Let's begin with a phenylalanine. It sits at the end of a helix in our target, a putative bacterial anthranilate synthase, and our starting nanobody gathers all three of its CDR loops around it. Every structure and binding outcome I describe is a computed prediction, and none comes from an assay.

Here is the target: MFGVCLGLQGIVEAFGGELGVLDYPMHGKPSTVRHRGVGIFEGLPTEFQVGRYHSLFARRETFPACLEVTAETEDGVIMGVRHRELPIEAVQFHPESILTAEGDHGLKLMENAVKLGKTAKVGLG

And here is the starting nanobody, numbered sequentially along its chain: QVQLQESGGGLVQAGGSLRLSCAASGNPVRNYAIGWYRQAPGKEREFVAAILRFDITLYADSVKGRFTISRDNAKNTVYLQMNSLKPEDTAVYYCASESTGYWGQGTQVTVSS

This is the structural model for those sequences.
């Protein structure tokens, strides 16, 4: 069974994308994420606060054709991706963090991710 | 950009084996995620298998244990070894670059009972 909220960076690289280095690393700082209401974001407010713990980001110039951006920060940092056909989704932020817990949005996102894993029909070899 | 050409399709009896090839030209295939998809008449295209960068492999549940995807970097080719074939495996098989969105033209696999 496959359909895991894996590290966004690893998924992007595995499908042929490249990463960049943020000008300033994000270590627990809040950011507002805007999303498309699809996949693991179903039922969530269009914008909500998330906690971030990363210094790398997915570059748009080499973003894999098989993936689509599902969420981003106001200044365009990719914060969510999914495969267009396979049950693969990932987020860059930490849905379990206290910064993401306001309004139970992190819990709802995690529930949606678990549901994705239960219905996936693709697996690692 | 990478260009892909499938080969190796044909007619085979149930229980038999077939190896499909996806030959890439241009850039080295190890830098791309290459997938196999199939489409039977009157059905939607479905995922079969993929080999990603770092030799990560993915399989549809319907083929896991029977099909093996691999890469030969020297020949710049991705292979799909199909064992224990079933009539339900009958389809046109396409290789595609997941990374760039290019698709091959397809090769027919027909499994007779």
């Amino acid at each position: 069974m496959f359909g895991v909220c894996l590290g966004l960076q690893g998924i992007v690289e595995a499908f042929g994308g490249e990463l960049g280095v943020l000008d300033y690393p994000m270590h627990g700082k809040p950011s507002t994420v805007r999303h498309r209401g699809v996949g693991i974001f179903e039922g969530l407010p269009t914008e909500f606060q998330v906690g971030r713990y990363h210094s790398l980001f997915a570059r748009r110039e080499t973003f894999p054709a098989c993936l689509e951006v599902t969420a981003e920060t106001e200044d365009g940092v990719i914060m969510g991706v999914r495969h267009r056909e396979l049950p693969i989704e990932a987020v860059q932020f930490h849905p379990e963090s206290i910064l993401t817990a306001e309004g139970d949005h992190g819990l709802k996102l995690m529930e949606n991710a678990v549901k994705l894993g239960k219905t996936a029909k693709v697996g690692l070899g | 950009q990478v260009q892909l050409q499938e080969s190796g399709g044909g007619l085979v009896q149930a229980g038999g084996s077939l190896r499909l090839s996806c030959a890439a030209s241009g850039n080295p295939v190890r830098n791309y995620a290459i997938g196999w998809y199939r489409q039977a008449p009157g059905k939607e295209r479905e995922f079969v298998a993929a080999i990603l960068r770092f030799d990560i492999t993915l399989y549809a549940d319907s083929v896991k244990g029977r099909f093996t995807i691999s890469r030969d970097n020297a020949k710049n080719t991705v292979y799909l070894q199909m064992n224990s074939l079933k009539p339900e495996d009958t389809a046109v098989y396409y290789c595609a670059s997941e990374s760039t969105g290019y698709w091959g033209q397809g090769t027919q696999v027909t499994v007779s009972s």

That phenylalanine is target F15. The binder's A33, L52 and E98 rest against it, while R53 and F54 cover its neighbours, target E13 and A14. On one side, CDR3 makes backbone hydrogen bonds to the target loop carrying A65 and C66. On the other, binder T57, Y59 and D61 pair with the backbone of the target's tail, K121 to G125, and framework F47 lies against target L86 and V122. Each candidate is compared with the best design so far, which I call the parent sequence.

We start with R53Y/T57I, both in CDR2. Predicted binding to the target is severely impaired. In the parent sequence, R53 hydrogen-bonds to the backbone of target E13 and A14, and T57 to that of target G125. The candidate has no reliable pose, so we cannot tell which replacement does the damage.

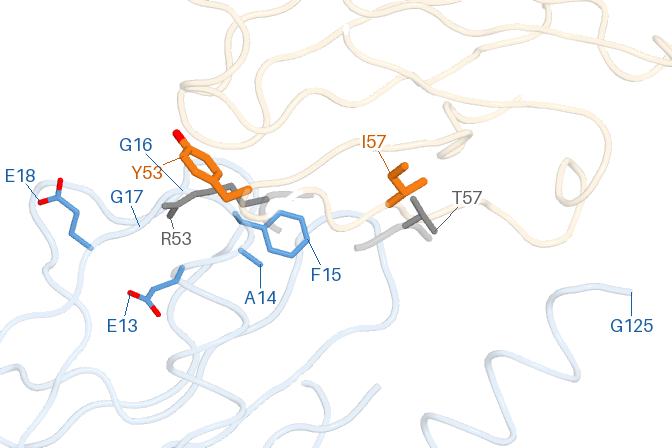
R53Y/T57I near target E13 to E18 and G125, with old side chains in gray, new ones in orange and target residues in blue, as in all the close-ups. Dashes in these pictures mark polar contacts in a single prediction; the text follows the consensus of the predictions, so the two can differ.

Now S99L, in CDR3. The bottom line is much poorer predicted binding. The serine hydrogen-bonds to the backbone of target F15, and its main chain pairs with target A65. With leucine, the complex cannot be modelled with confidence. I infer that a bulkier side chain without a hydroxyl fits badly this close to the target's backbone.

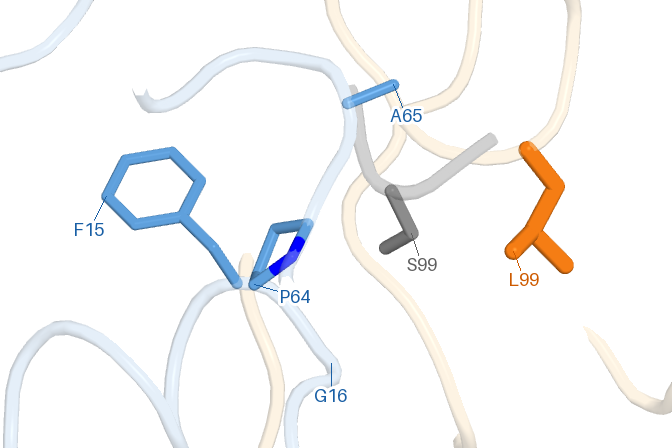
S99L, overlaid on the parent sequence's pose, with target F15, G16, P64 and A65.

Next comes Y59R/S99T, in CDR2 and CDR3. The computed verdict is improved binding. R59 keeps the tyrosine's backbone pairing with target G123 and its contact with G125, and adds a hydrogen bond to the G125 backbone, although binder K64 loses its bond to target L124. T99 keeps the serine's hydrogen bonds and, with an extra methyl group, also leans on target G16. Either replacement could be responsible, and both go into the new parent sequence.

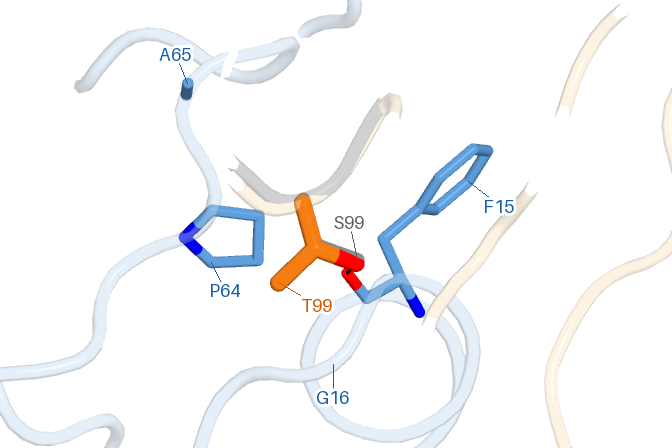
S99T beside target F15, G16, P64 and A65.

Consider N31Y, in CDR1. Relative to the parent sequence, it is predicted to make a far poorer binder. The asparagine only grazes target G16, and the tyrosine version yields no dependable pose. So faint a contact does not explain the result.

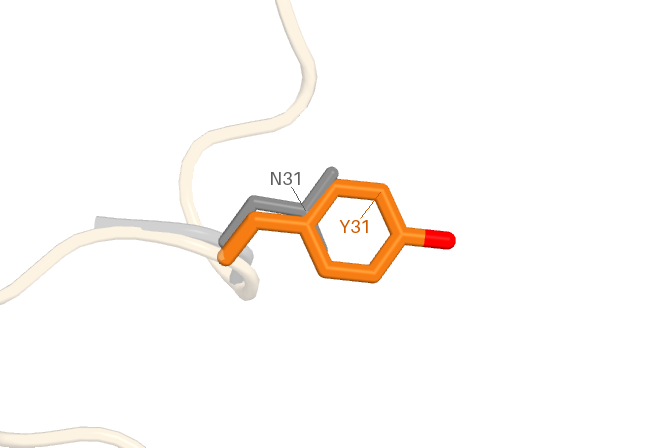
N31Y, overlaid on the parent sequence's pose, with no target residue near enough to draw.

Under L52I/G101N, in CDR2 and CDR3, modelled binding is badly impaired. L52 lies against target A14 and F15, whereas G101 merely brushes target A65. Isoleucine branches closer to the backbone than leucine and might sit awkwardly on the helix, but without a trustworthy pose or a separate test, that remains a guess.

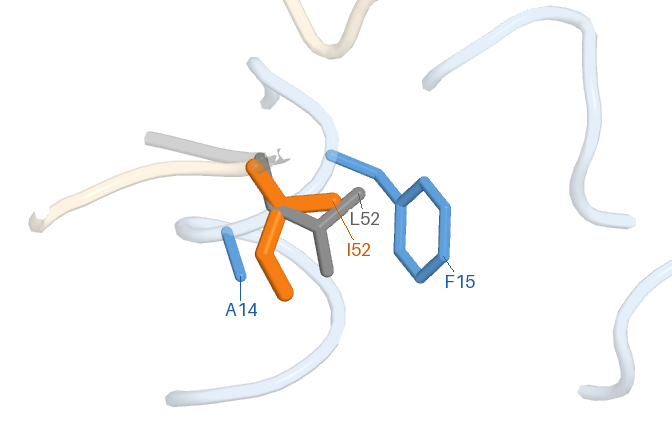
L52I, overlaid on the parent sequence's pose, with target A14 and F15.

We turn to E98M, in CDR3, where the bottom line is improved predicted binding. The glutamate rests on target F15 and C66, pairs with the C66 backbone and hydrogen-bonds to target H83. Methionine keeps the F15 and C66 contacts and trades the H83 hydrogen bond for packing against that histidine. The gain comes even though the salt bridge from binder R45 to target E85 disappears. With target L86 also nearby, this largely nonpolar pocket probably suits a flexible, uncharged chain better than a carboxylate. M98 joins the parent sequence.

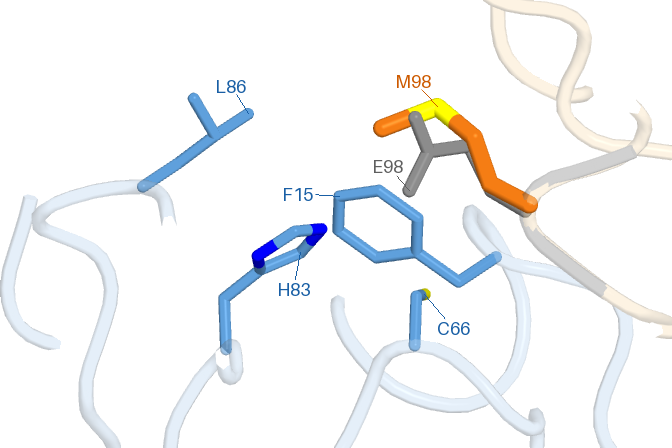
E98M among target F15, C66, H83 and L86.

For R53H/M98L, the computed verdict is greatly reduced binding. This pair alters both the arginine bonded to target E13 and A14 and the methionine lying against target F15, C66 and H83. Histidine is shorter than arginine, and leucine is branched where methionine is straight. No credible pose emerges, and either could be at fault.

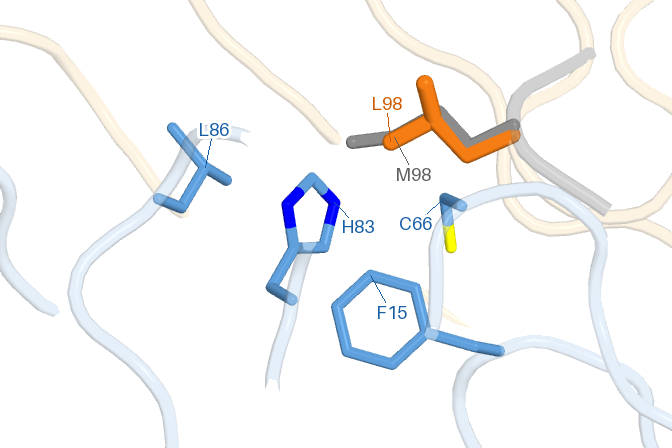
M98L, overlaid on the parent sequence's pose, with target F15, C66, H83 and L86.

At the same positions, R53L/M98F is expected to make a much poorer binder than the parent sequence. Leucine cannot offer the arginine's side-chain hydrogen bond to target E13, and phenylalanine brings a rigid ring to the methionine's pocket. Again the pose is uncertain, and the two effects cannot be separated.

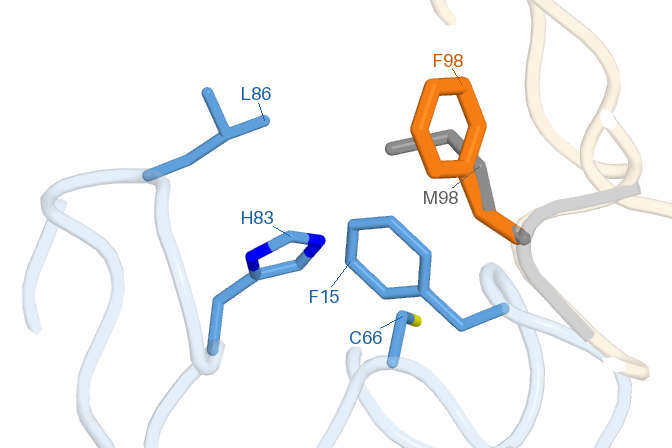
M98F, overlaid on the parent sequence's pose, with target F15, C66, H83 and L86.

Under T57Q/G101W, predicted binding is heavily impaired. Q57 retains the backbone bond to target G125 but gives up the packing that threonine has there in the parent sequence, and binder R59 stops packing on G125 too. Meanwhile W101 reaches target A65 and C66, and binder L58 gains contact with target V122. These mixed changes do not readily explain so large a drop.

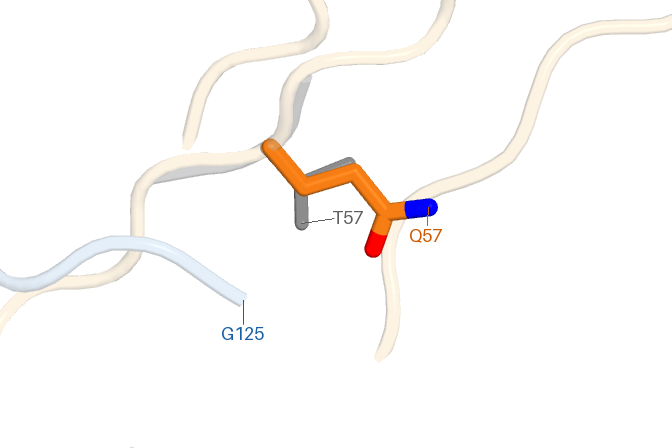
T57Q beside target G125.

What about G101L on its own? The bottom line is that modelled binding is essentially unaffected. Where glycine hardly meets target A65, leucine settles against both A65 and C66. This edge of the site apparently has room for a side chain but offers little in return, and the parent sequence keeps its glycine.

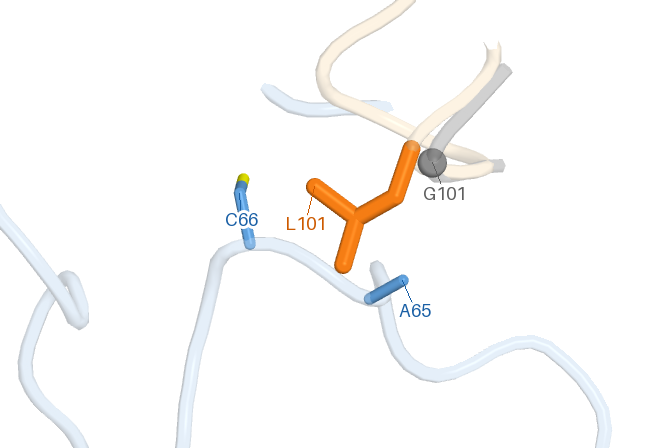
G101L beside target A65 and C66.

On T57R/T99M, the verdict is sharply reduced predicted binding. R57 keeps the threonine's contacts with target G125. M99 still lies against target F15 and G16, but the hydrogen bonds to the F15 and A65 backbones are gone. Elsewhere, binder L58 loses its packing on target L124, and M98 its packing on H83. The returning salt bridge from R45 to target E85 and a new contact from R53 to target G16 do not compensate. Given S99L, I suspect position 99, though this pair cannot establish it.

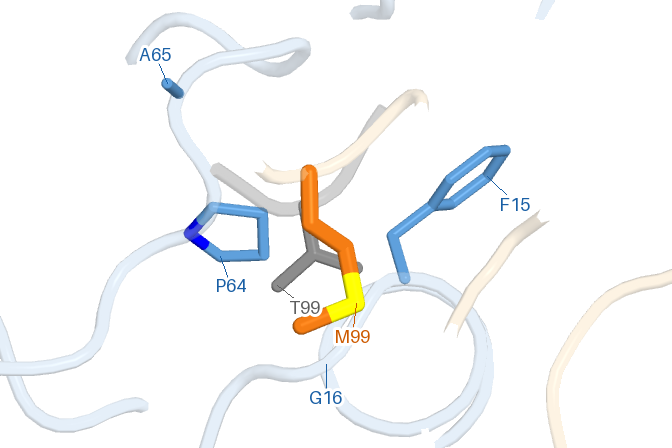
T99M beside target F15, G16, P64 and A65.

Take I56V, in CDR2. It is predicted to make a binder roughly equivalent to the parent sequence. Isoleucine only skims target A14 and L124. Valine, a carbon smaller, skims just L124, and binder T57 ceases to pack on target G125. The position seems peripheral, and the replacement is not carried forward.

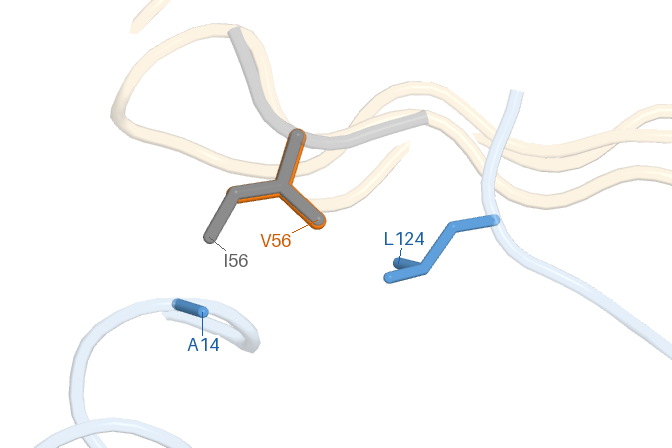
I56V near target A14 and L124.

Under T57V, computed binding is more or less preserved. Valine has threonine's shape, with a methyl in place of the hydroxyl, and keeps both the backbone bond and the packing at target G125, although binder R59 loses its own packing there. So the hydroxyl looks dispensable. The parent sequence stays as it is.

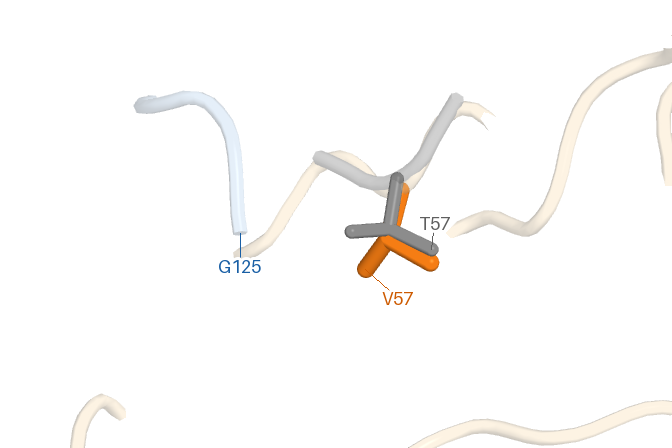
T57V beside target G125.

Now R53W, for which the bottom line is far poorer predicted binding. The arginine's hold on target E13 and A14 gives way to a model with no convincing pose, and this time no second replacement shares the blame. The end of a helix exposes backbone carbonyls, which a long, positively charged hydrogen-bond donor suits well. That may be why tryptophan cannot stand in, and it also fits the candidates carrying tyrosine, histidine or leucine here.

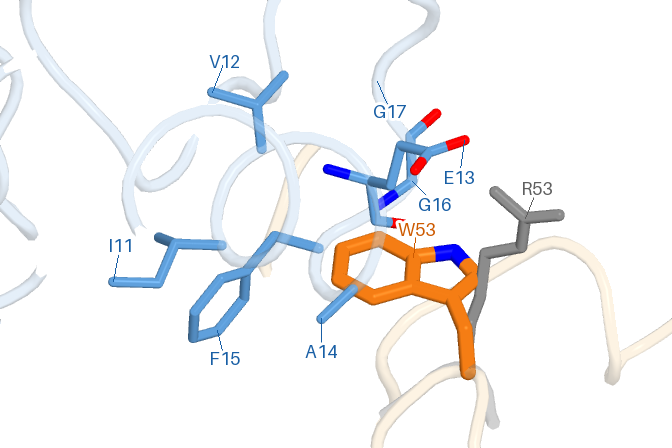
R53W, overlaid on the parent sequence's pose, with target I11 to G17.

For A33M/L58V, in CDR1 and CDR2, the modelled verdict is strongly reduced binding. A33 sits directly against target F15, and L58 against target L124. Methionine might crowd the phenylalanine, or valine might fall short of the leucine, but there is no reliable pose to decide between them.

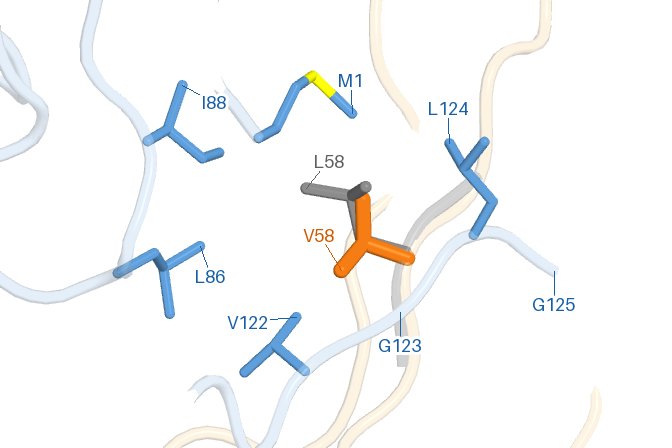
L58V, overlaid on the parent sequence's pose, with target L86, I88 and V122 to G125.

Relative to the parent sequence, M98I is predicted to make a much poorer binder. Methionine fits against target F15, C66 and H83, while isoleucine leaves the placement of the binder uncertain. Both are hydrophobic, so shape is the likely issue. Glutamate and methionine each extend without early branching, and every candidate with leucine, phenylalanine or isoleucine here fares badly, though only isoleucine is tested alone.

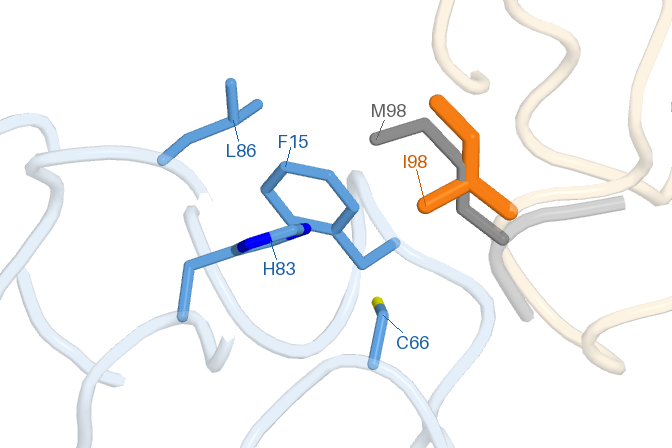
M98I among target F15, C66, H83 and L86.

Under L58A, predicted binding is impaired. Leucine packs against target L124, whereas alanine makes only glancing contact with G123 through G125. Binder T57 and R59 also lose their packing on target G125, and M98 on H83, despite a new hydrogen bond from binder Y37 to target E85. The leucine's bulk probably helps seat this stretch against the target's tail, so we keep it.

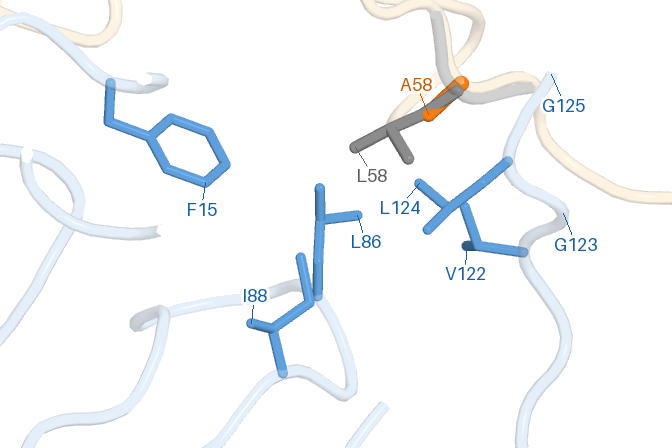
L58A near target F15, L86, I88 and V122 to G125.

That leaves Y59R/E98M/S99T as the best design overall. It is predicted to bind far better than the starting nanobody, with moderate confidence in the modelled interface.

Here is its sequence: QVQLQESGGGLVQAGGSLRLSCAASGNPVRNYAIGWYRQAPGKEREFVAAILRFDITLRADSVKGRFTISRDNAKNTVYLQMNSLKPEDTAVYYCASMTTGYWGQGTQVTVSS

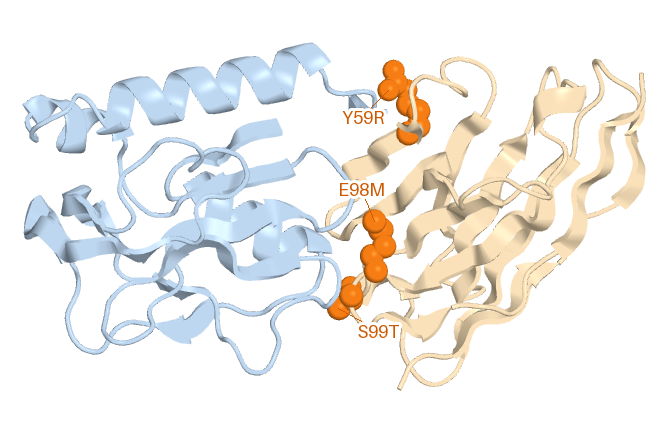
The whole final complex, with the target in pale blue, the binder in pale orange and the side chains that differ from the start as orange spheres.

So what does this target want? Around its F15, the predictions favor a long, flexible, uncharged side chain at binder position 98, with methionine the best of those tried, and a small hydroxyl-bearing residue at 99. They favor arginine at 53, bonded to the end of the helix. A33 and L52 also touch F15 and are sensible to keep, though each is changed only in a pair.

Along the target's tail, the predictions favor keeping the backbone pairing through binder positions 57, 59 and 61, with threonine or valine at 57 and leucine at 58. Arginine at 59 belongs to the best design, but shares its credit with threonine at 99. Modest hydrophobic replacements at 56 and 101 make little difference. What the predictions advise against is tyrosine at 31, tryptophan at 53, trimming 58 to alanine, isoleucine at 98 and a large nonpolar side chain at 99.